# Substitutions in a minibinder against a Coriobacteriia plasmid stabilization protein

The target is a plasmid stabilization protein from Coriobacteriia.

Target sequence: MGRVMTTLKPVYRPRASYDIESVVAYIGHVLDSPNAARAWYEQMKGAVSLLCQNPDLGRPFEDDRLALKDRRSFLVGKYRLFYSYSADTLTVWRVVHTSQDMDDYALVDLVD

Starting binder sequence: MKGLSKKEKRELLPIGFFVFLRIARWGRKQGMSDEQIRELVEEKKKKANPKQKLVYQMILENFPLYMKRFNVIMDILGN

Modelled complex:
């Protein structure tokens, strides 16, 4: 008897929203593949919808840099979606390429 | 861009578009036209340090392509 079977409401943290935009921009612009970018974005939305119905589908994620133990991950193409859930919400924290550590945006300190 | 190696320029190319993306999103929220966004990048370049000038110059050199790609990406994201 899982505690979960209610449909959760998705909430995207600002950094996760930035991550998603960056993935779409990378595939669409850098890889010159706007159709693939659109397909990935639809897959990502579908995955979030599925997780909102079945939040235990992702793998538990533990990292010494994280104080919290409630993070989970779910694969969407070549990207991994990091999320958690509670009462009636599913929170998306990050979306990160499977081959990359958390990126160092030191090169983008040229902005702002 | 004589101050950077070919490898460094290649590493900066994706950064230029992401910098542009932020500027263009903000400009659209302010109701700016394409030309006004270009002028904003020109203005930022004038006040920028040498590394930032290279990024803004890259944006200006690719401005029509970057604007076209921006519009496609905003359409995908539903904005």

All structures are computed, and the effect of each substitution is inferred from a predicted score for the interface, not measured.

## Helix 1 and the C-terminus

Substituting F with Q at binder position 17 is predicted to destabilize the complex. In the starting sequence, F17 on helix 1 rests against target A25 and H29, whereas the glutamine design cannot be placed reliably on the target. A polar amide is probably a poor replacement for that nonpolar surface. The starting binder remains the parent sequence.

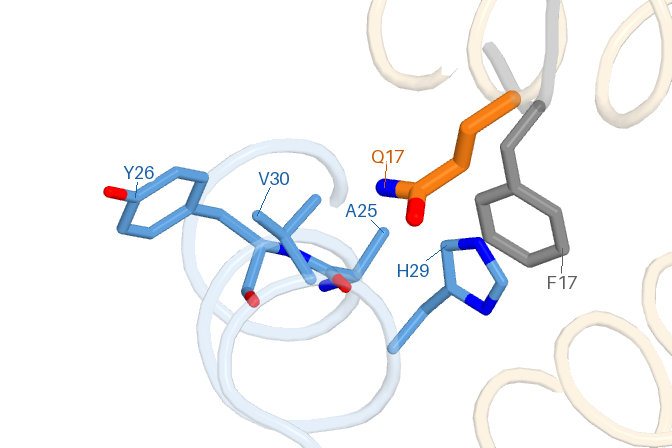
F to Q at position 17, laid onto the parent's pose, with the old side chain in gray, the new one in orange and target A25, Y26, H29 and V30 in blue. Here and below, any dashes link polar atoms that lie close in one sampled model; the description keeps to bonds found in a majority of the models.

With N to Q at position 79, computed binding goes up. The asparagine at the binder's C-terminus has no consistent partner, and the longer glutamine only grazes target E21. So marginal a contact does not clearly explain the gain. Q79 is carried forward.

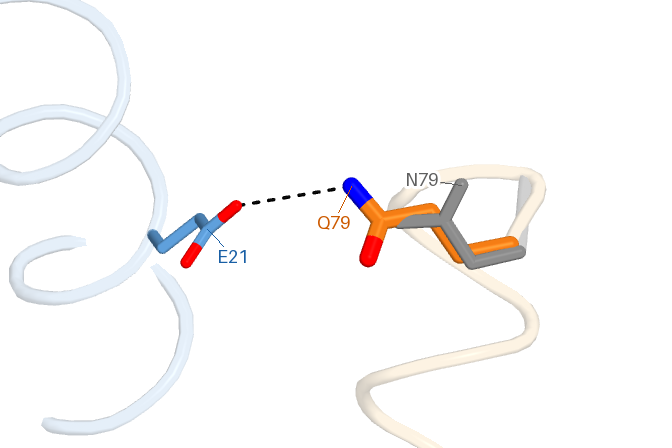
N to Q at position 79, shown with target E21.

## Polar and nonpolar contacts of helices 1 and 3

The design with R to K at position 69 is inferior by the score. R69, on binder helix 3, hydrogen-bonds to both the backbone and the side chain of target H29 and forms a salt bridge with target D32. Lysine keeps the salt bridge and lies against H29, but makes neither hydrogen bond. Added packing elsewhere, on target E21, V24 and A25, does not compensate, which suggests that hydrogen bonding to H29 matters here.

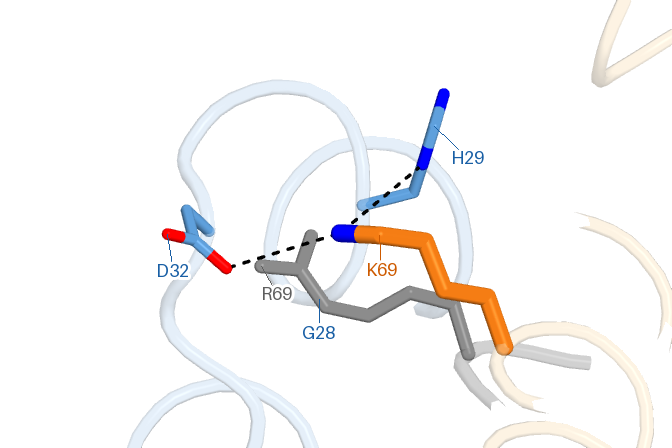
R to K at position 69, with target G28, H29 and D32.

Predicted affinity decreases sharply with R to N at position 25. Binder R25 forms a salt bridge from helix 1 to target E21, and the asparagine design has no dependable binding mode. Being short and neutral, asparagine presumably cannot replace the charge pair.

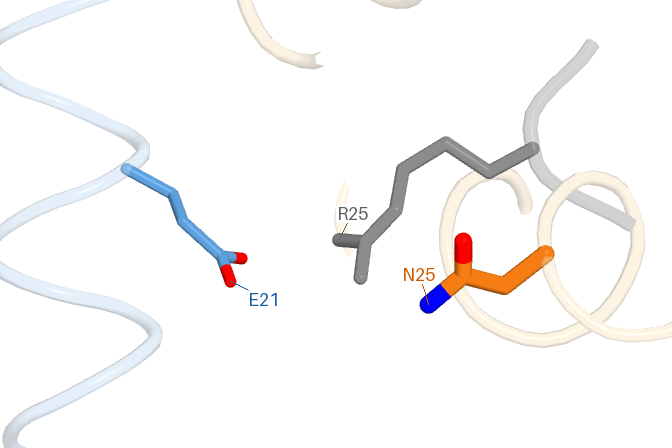
R to N at position 25, with target E21.

I to V at position 76 is predicted to destabilize the complex severely. Binder I76 sits among target V24, A37, R38 and Y41. Valine is only one carbon smaller, yet the modelled placement of the binder becomes uncertain, suggesting that this largely nonpolar site must be well filled.

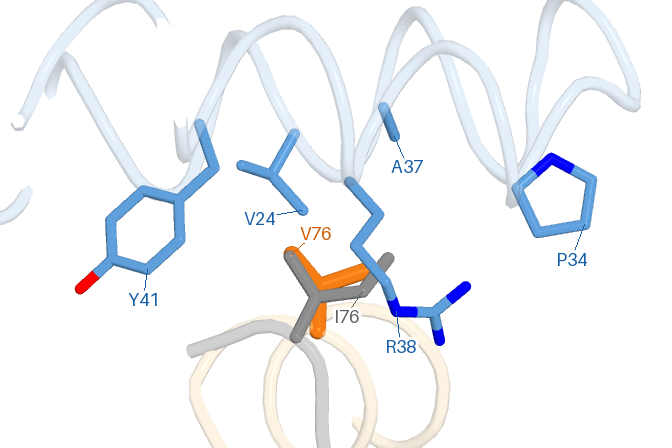
I to V at position 76, among target V24, P34, A37, R38 and Y41.

Replacing R with K at position 25 gives a design that is superior by the score. Lysine preserves the salt bridge to target E21, and binder I73 gains a contact with target V24. Taken with the asparagine result, this points to a need for positive charge, with lysine perhaps letting the helices settle more closely than the bulkier arginine does. K25 joins Q79 in the parent sequence.

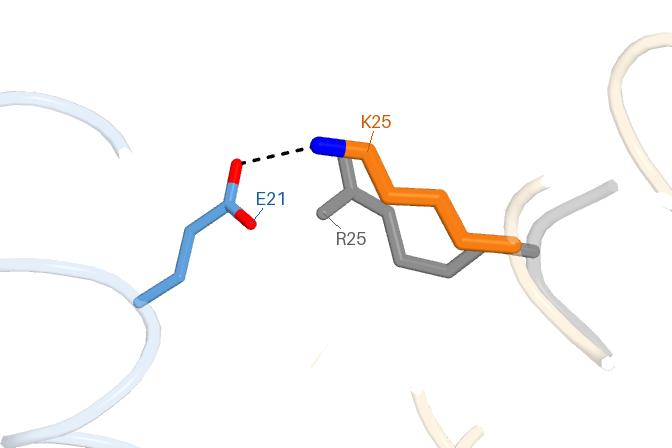
R to K at position 25, with target E21.

Computed binding falls steeply with I to F at position 76. Isoleucine fits against target V24, A37, R38 and Y41, but no reliable complex emerges with phenylalanine. Since both a smaller and a larger hydrophobic residue fare badly, the site appears to select for shape as well as nonpolar character.

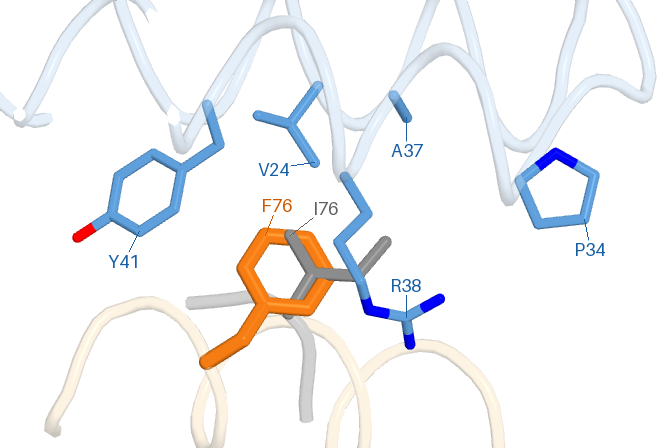
I to F at position 76, among target V24, P34, A37, R38 and Y41.

## The hydrophobic face

F to H at position 18 lowers predicted affinity. Binder F18 spreads across target S22, A25 and Y26, while histidine makes only a glancing contact with S22. The smaller, more polar ring seems unable to cover this stretch of the target helix, and F18 is retained.

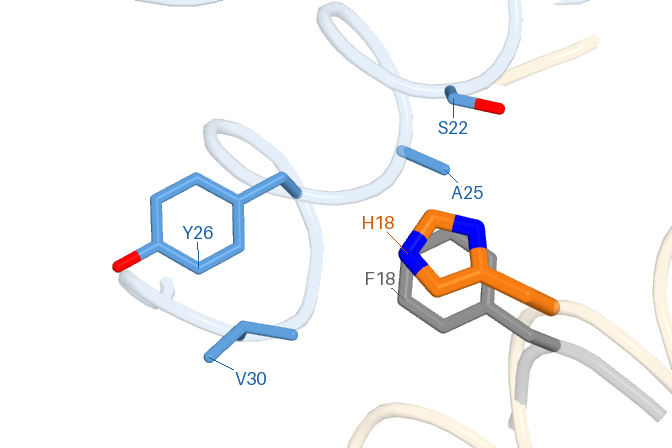
F to H at position 18, with target S22, A25, Y26 and V30.

By the score, F to N at position 17 is inferior to the parent sequence. Phenylalanine lies against target H29, whereas asparagine just brushes target Y18 in a shifted binding mode. Binder K68, R69 and V72 pick up contacts with target H29, A25 and G28, respectively, but binder F18 loses target S22, A25 and Y26. F17 may therefore help hold its neighbor in register.

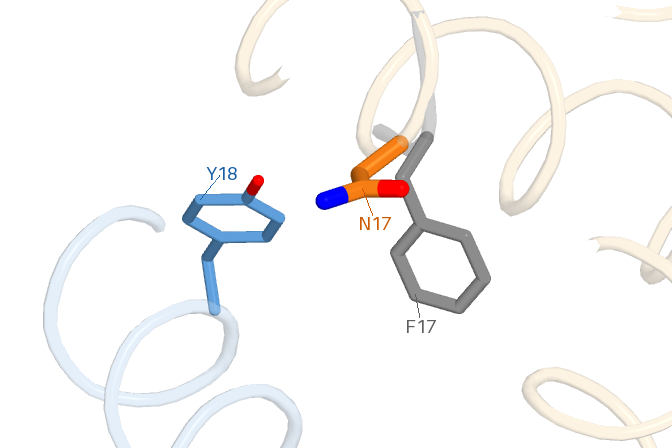
F to N at position 17, with the old binder laid onto the new pose and target Y18 drawn.

A large drop in computed binding follows L to Y at position 77. Binder L77 nestles against target E21, V24 and Y41, and the tyrosine design cannot be positioned with confidence. Its long, rigid ring and hydroxyl probably do not fit the space that leucine occupies.

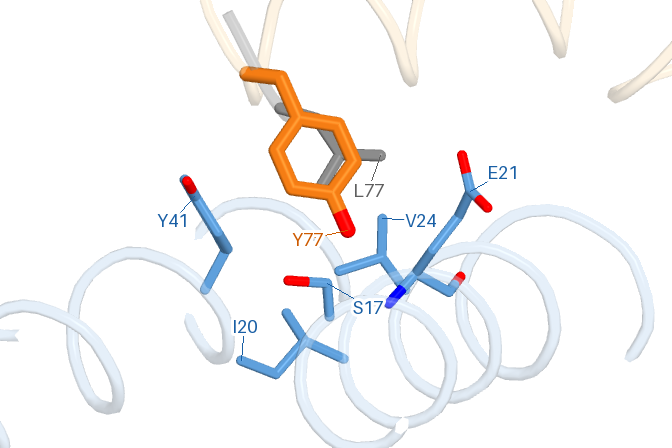
L to Y at position 77, with target S17, I20, E21, V24 and Y41.

## Around target H29

R to S at position 69 is predicted to stabilize the complex. Serine gives up arginine's salt bridge to target D32 and its hydrogen bonds to the backbone of target G28 and H29, but still touches the H29 side chain and hydrogen-bonds to it. Lysine, which keeps the salt bridge and loses that bond, scores lower than arginine. The bond to the histidine side chain thus appears to be the useful one, and serine may supply it without the cost of ordering a long, flexible chain. S69 is carried forward.

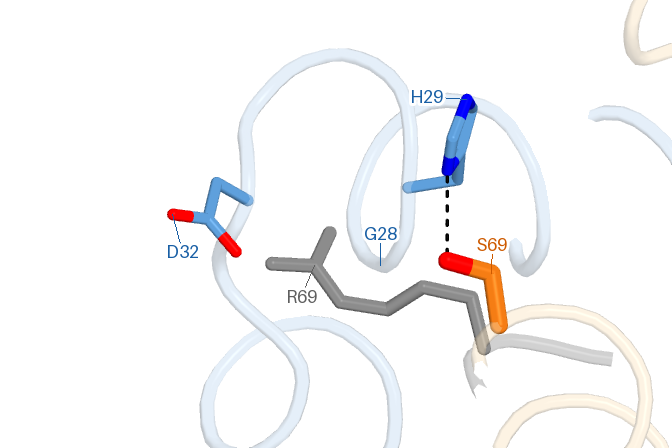
R to S at position 69, with target G28, H29 and D32.

Predicted affinity increases with L to D at position 13. Leucine has no persistent contact with the target, whereas aspartate hydrogen-bonds to target H29 from helix 1. Packing on target V30 also passes from binder F18 to binder P14. A carboxylate is a good acceptor for a histidine NH, so the new bond is a plausible source of the gain. D13 enters the parent sequence.

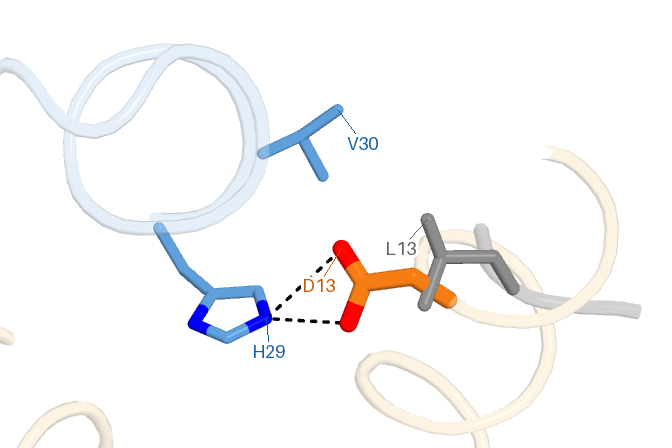
L to D at position 13, with target H29 and V30.

In this parent sequence, F to N at position 17 is predicted to destabilize the complex greatly. The ring that lies against target H29 is removed, and this time no credible alternative binding mode appears. Binder D13 and S69 apparently cannot make up for the loss of nonpolar packing on the histidine.

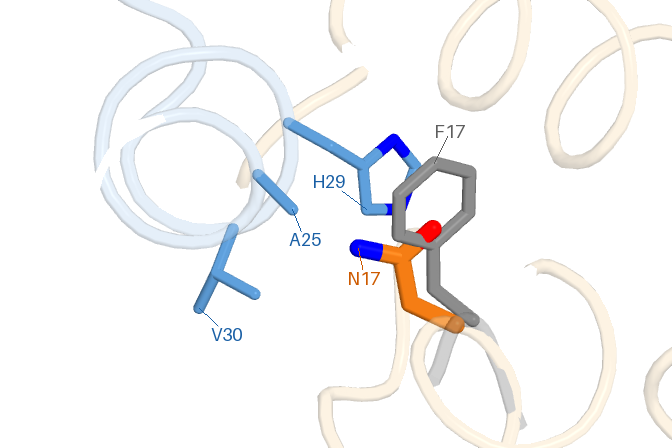
F to N at position 17, laid onto the parent's pose, with target A25, H29 and V30.

Computed binding goes down with D to N at position 13. The hydrogen bond to target H29 disappears, and asparagine, like the original leucine, finds no lasting partner. Because asparagine and aspartate are nearly the same size, the charged carboxylate is probably what secures the bond.

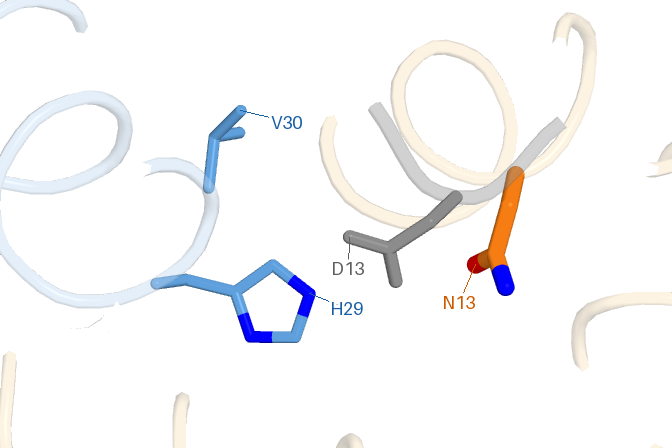
D to N at position 13, with target H29 and V30.

## The flank of helix 3

M to N at position 74 leaves predicted affinity essentially unchanged. Neither side chain engages the target consistently. Binder Q79 gains a hydrogen bond to target E21 without evident benefit, and the parent sequence keeps M74.

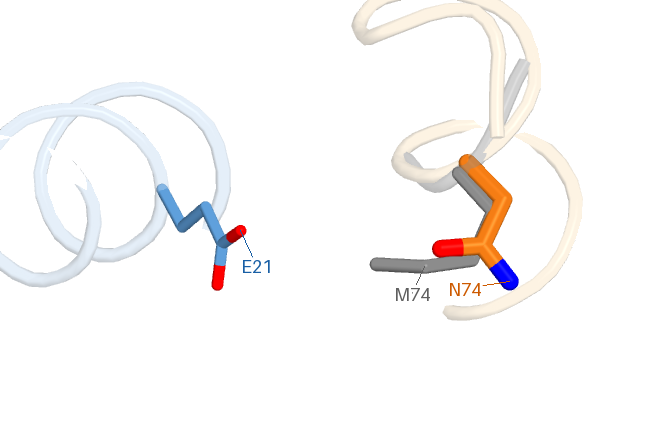
M to N at position 74, with target E21.

The design with M to R at position 74 is comparable to the parent sequence by the score. Arginine likewise makes no regular target contact, and the bond between binder Q79 and target E21 appears again. The position seems to tolerate varied chemistry because it lies outside the contact surface. The substitution is not retained.

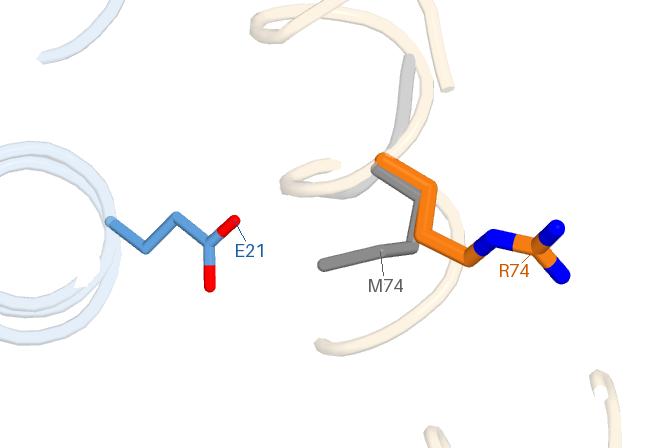
M to R at position 74, with target E21.

## Side chains lying against target H29

Y to S at position 66 sharply reduces computed binding. The ring of binder Y66 rests on target H29, whereas serine makes no stable contact. Elsewhere, binder R22 gains a salt bridge to target E21 and binder I76 reaches target P34, while binder F18 loses target S22. The likeliest cause of the drop is that part of the histidine is left uncovered, and Y66 stays.

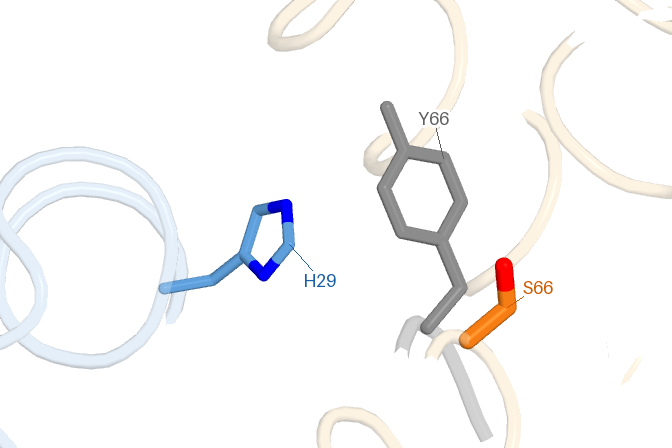
Y to S at position 66, with target H29.

With F to M at position 17, computed binding holds about level. Methionine takes over the contact with target H29, which binder L65 now also touches. Set beside the glutamine and asparagine designs, this suggests that the position needs a sizeable nonpolar side chain, though not necessarily an aromatic one. The parent sequence keeps F17.

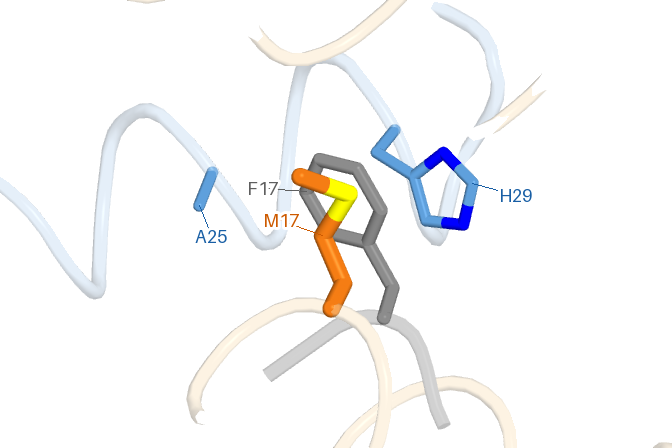
F to M at position 17, with target A25 and H29.

## The whole interface

The best design overall combines L to D at position 13, R to K at position 25, R to S at position 69 and N to Q at position 79. It is far superior to the starting binder by the score, and its interface is predicted with confidence.

Final binder sequence: MKGLSKKEKRELDPIGFFVFLRIAKWGRKQGMSDEQIRELVEEKKKKANPKQKLVYQMILENFPLYMKSFNVIMDILGQ

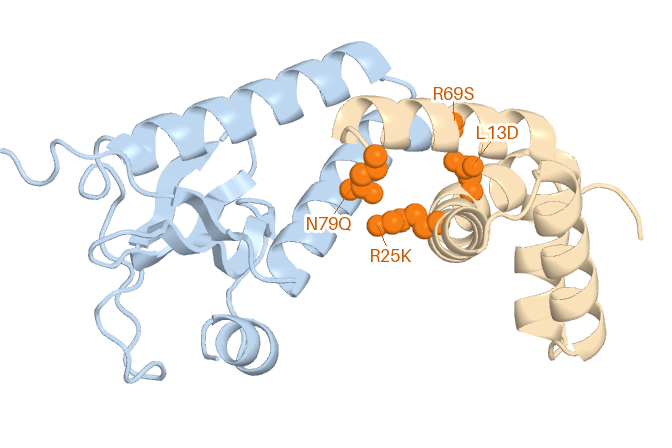
The final complex, with the target in pale blue, the binder in pale orange and the side chains that differ from the start as orange spheres.

The predictions favor a binder that surrounds target H29 with both hydrogen-bonding and nonpolar partners. Aspartate at binder position 13 and serine at 69 supply the hydrogen bonds, while tyrosine at 66 and phenylalanine or methionine at 17 supply the packing. A salt bridge to target D32 appears dispensable.

Along the rest of the site, they favor closely fitted hydrophobic residues: binder F18 on target S22, A25 and Y26, binder I76 among target V24, A37, R38 and Y41, and binder L77 on target E21, V24 and Y41. Binder position 25 is best given a positive charge, preferably lysine, opposite target E21. Glutamine is preferred to asparagine at 79 for reasons the contacts leave unclear. Binder P14, I73 and D75 also meet the target in the model, the last through a salt bridge to target R38, but their importance is untested.

The predictions disfavor polar amides at binder positions 17 and 25, asparagine at 13, histidine at 18, serine at 66 and lysine at 69. They also weigh heavily against shrinking I76 to valine or placing an aromatic ring at 76 or 77, where medium-sized aliphatic side chains appear to suit this target best.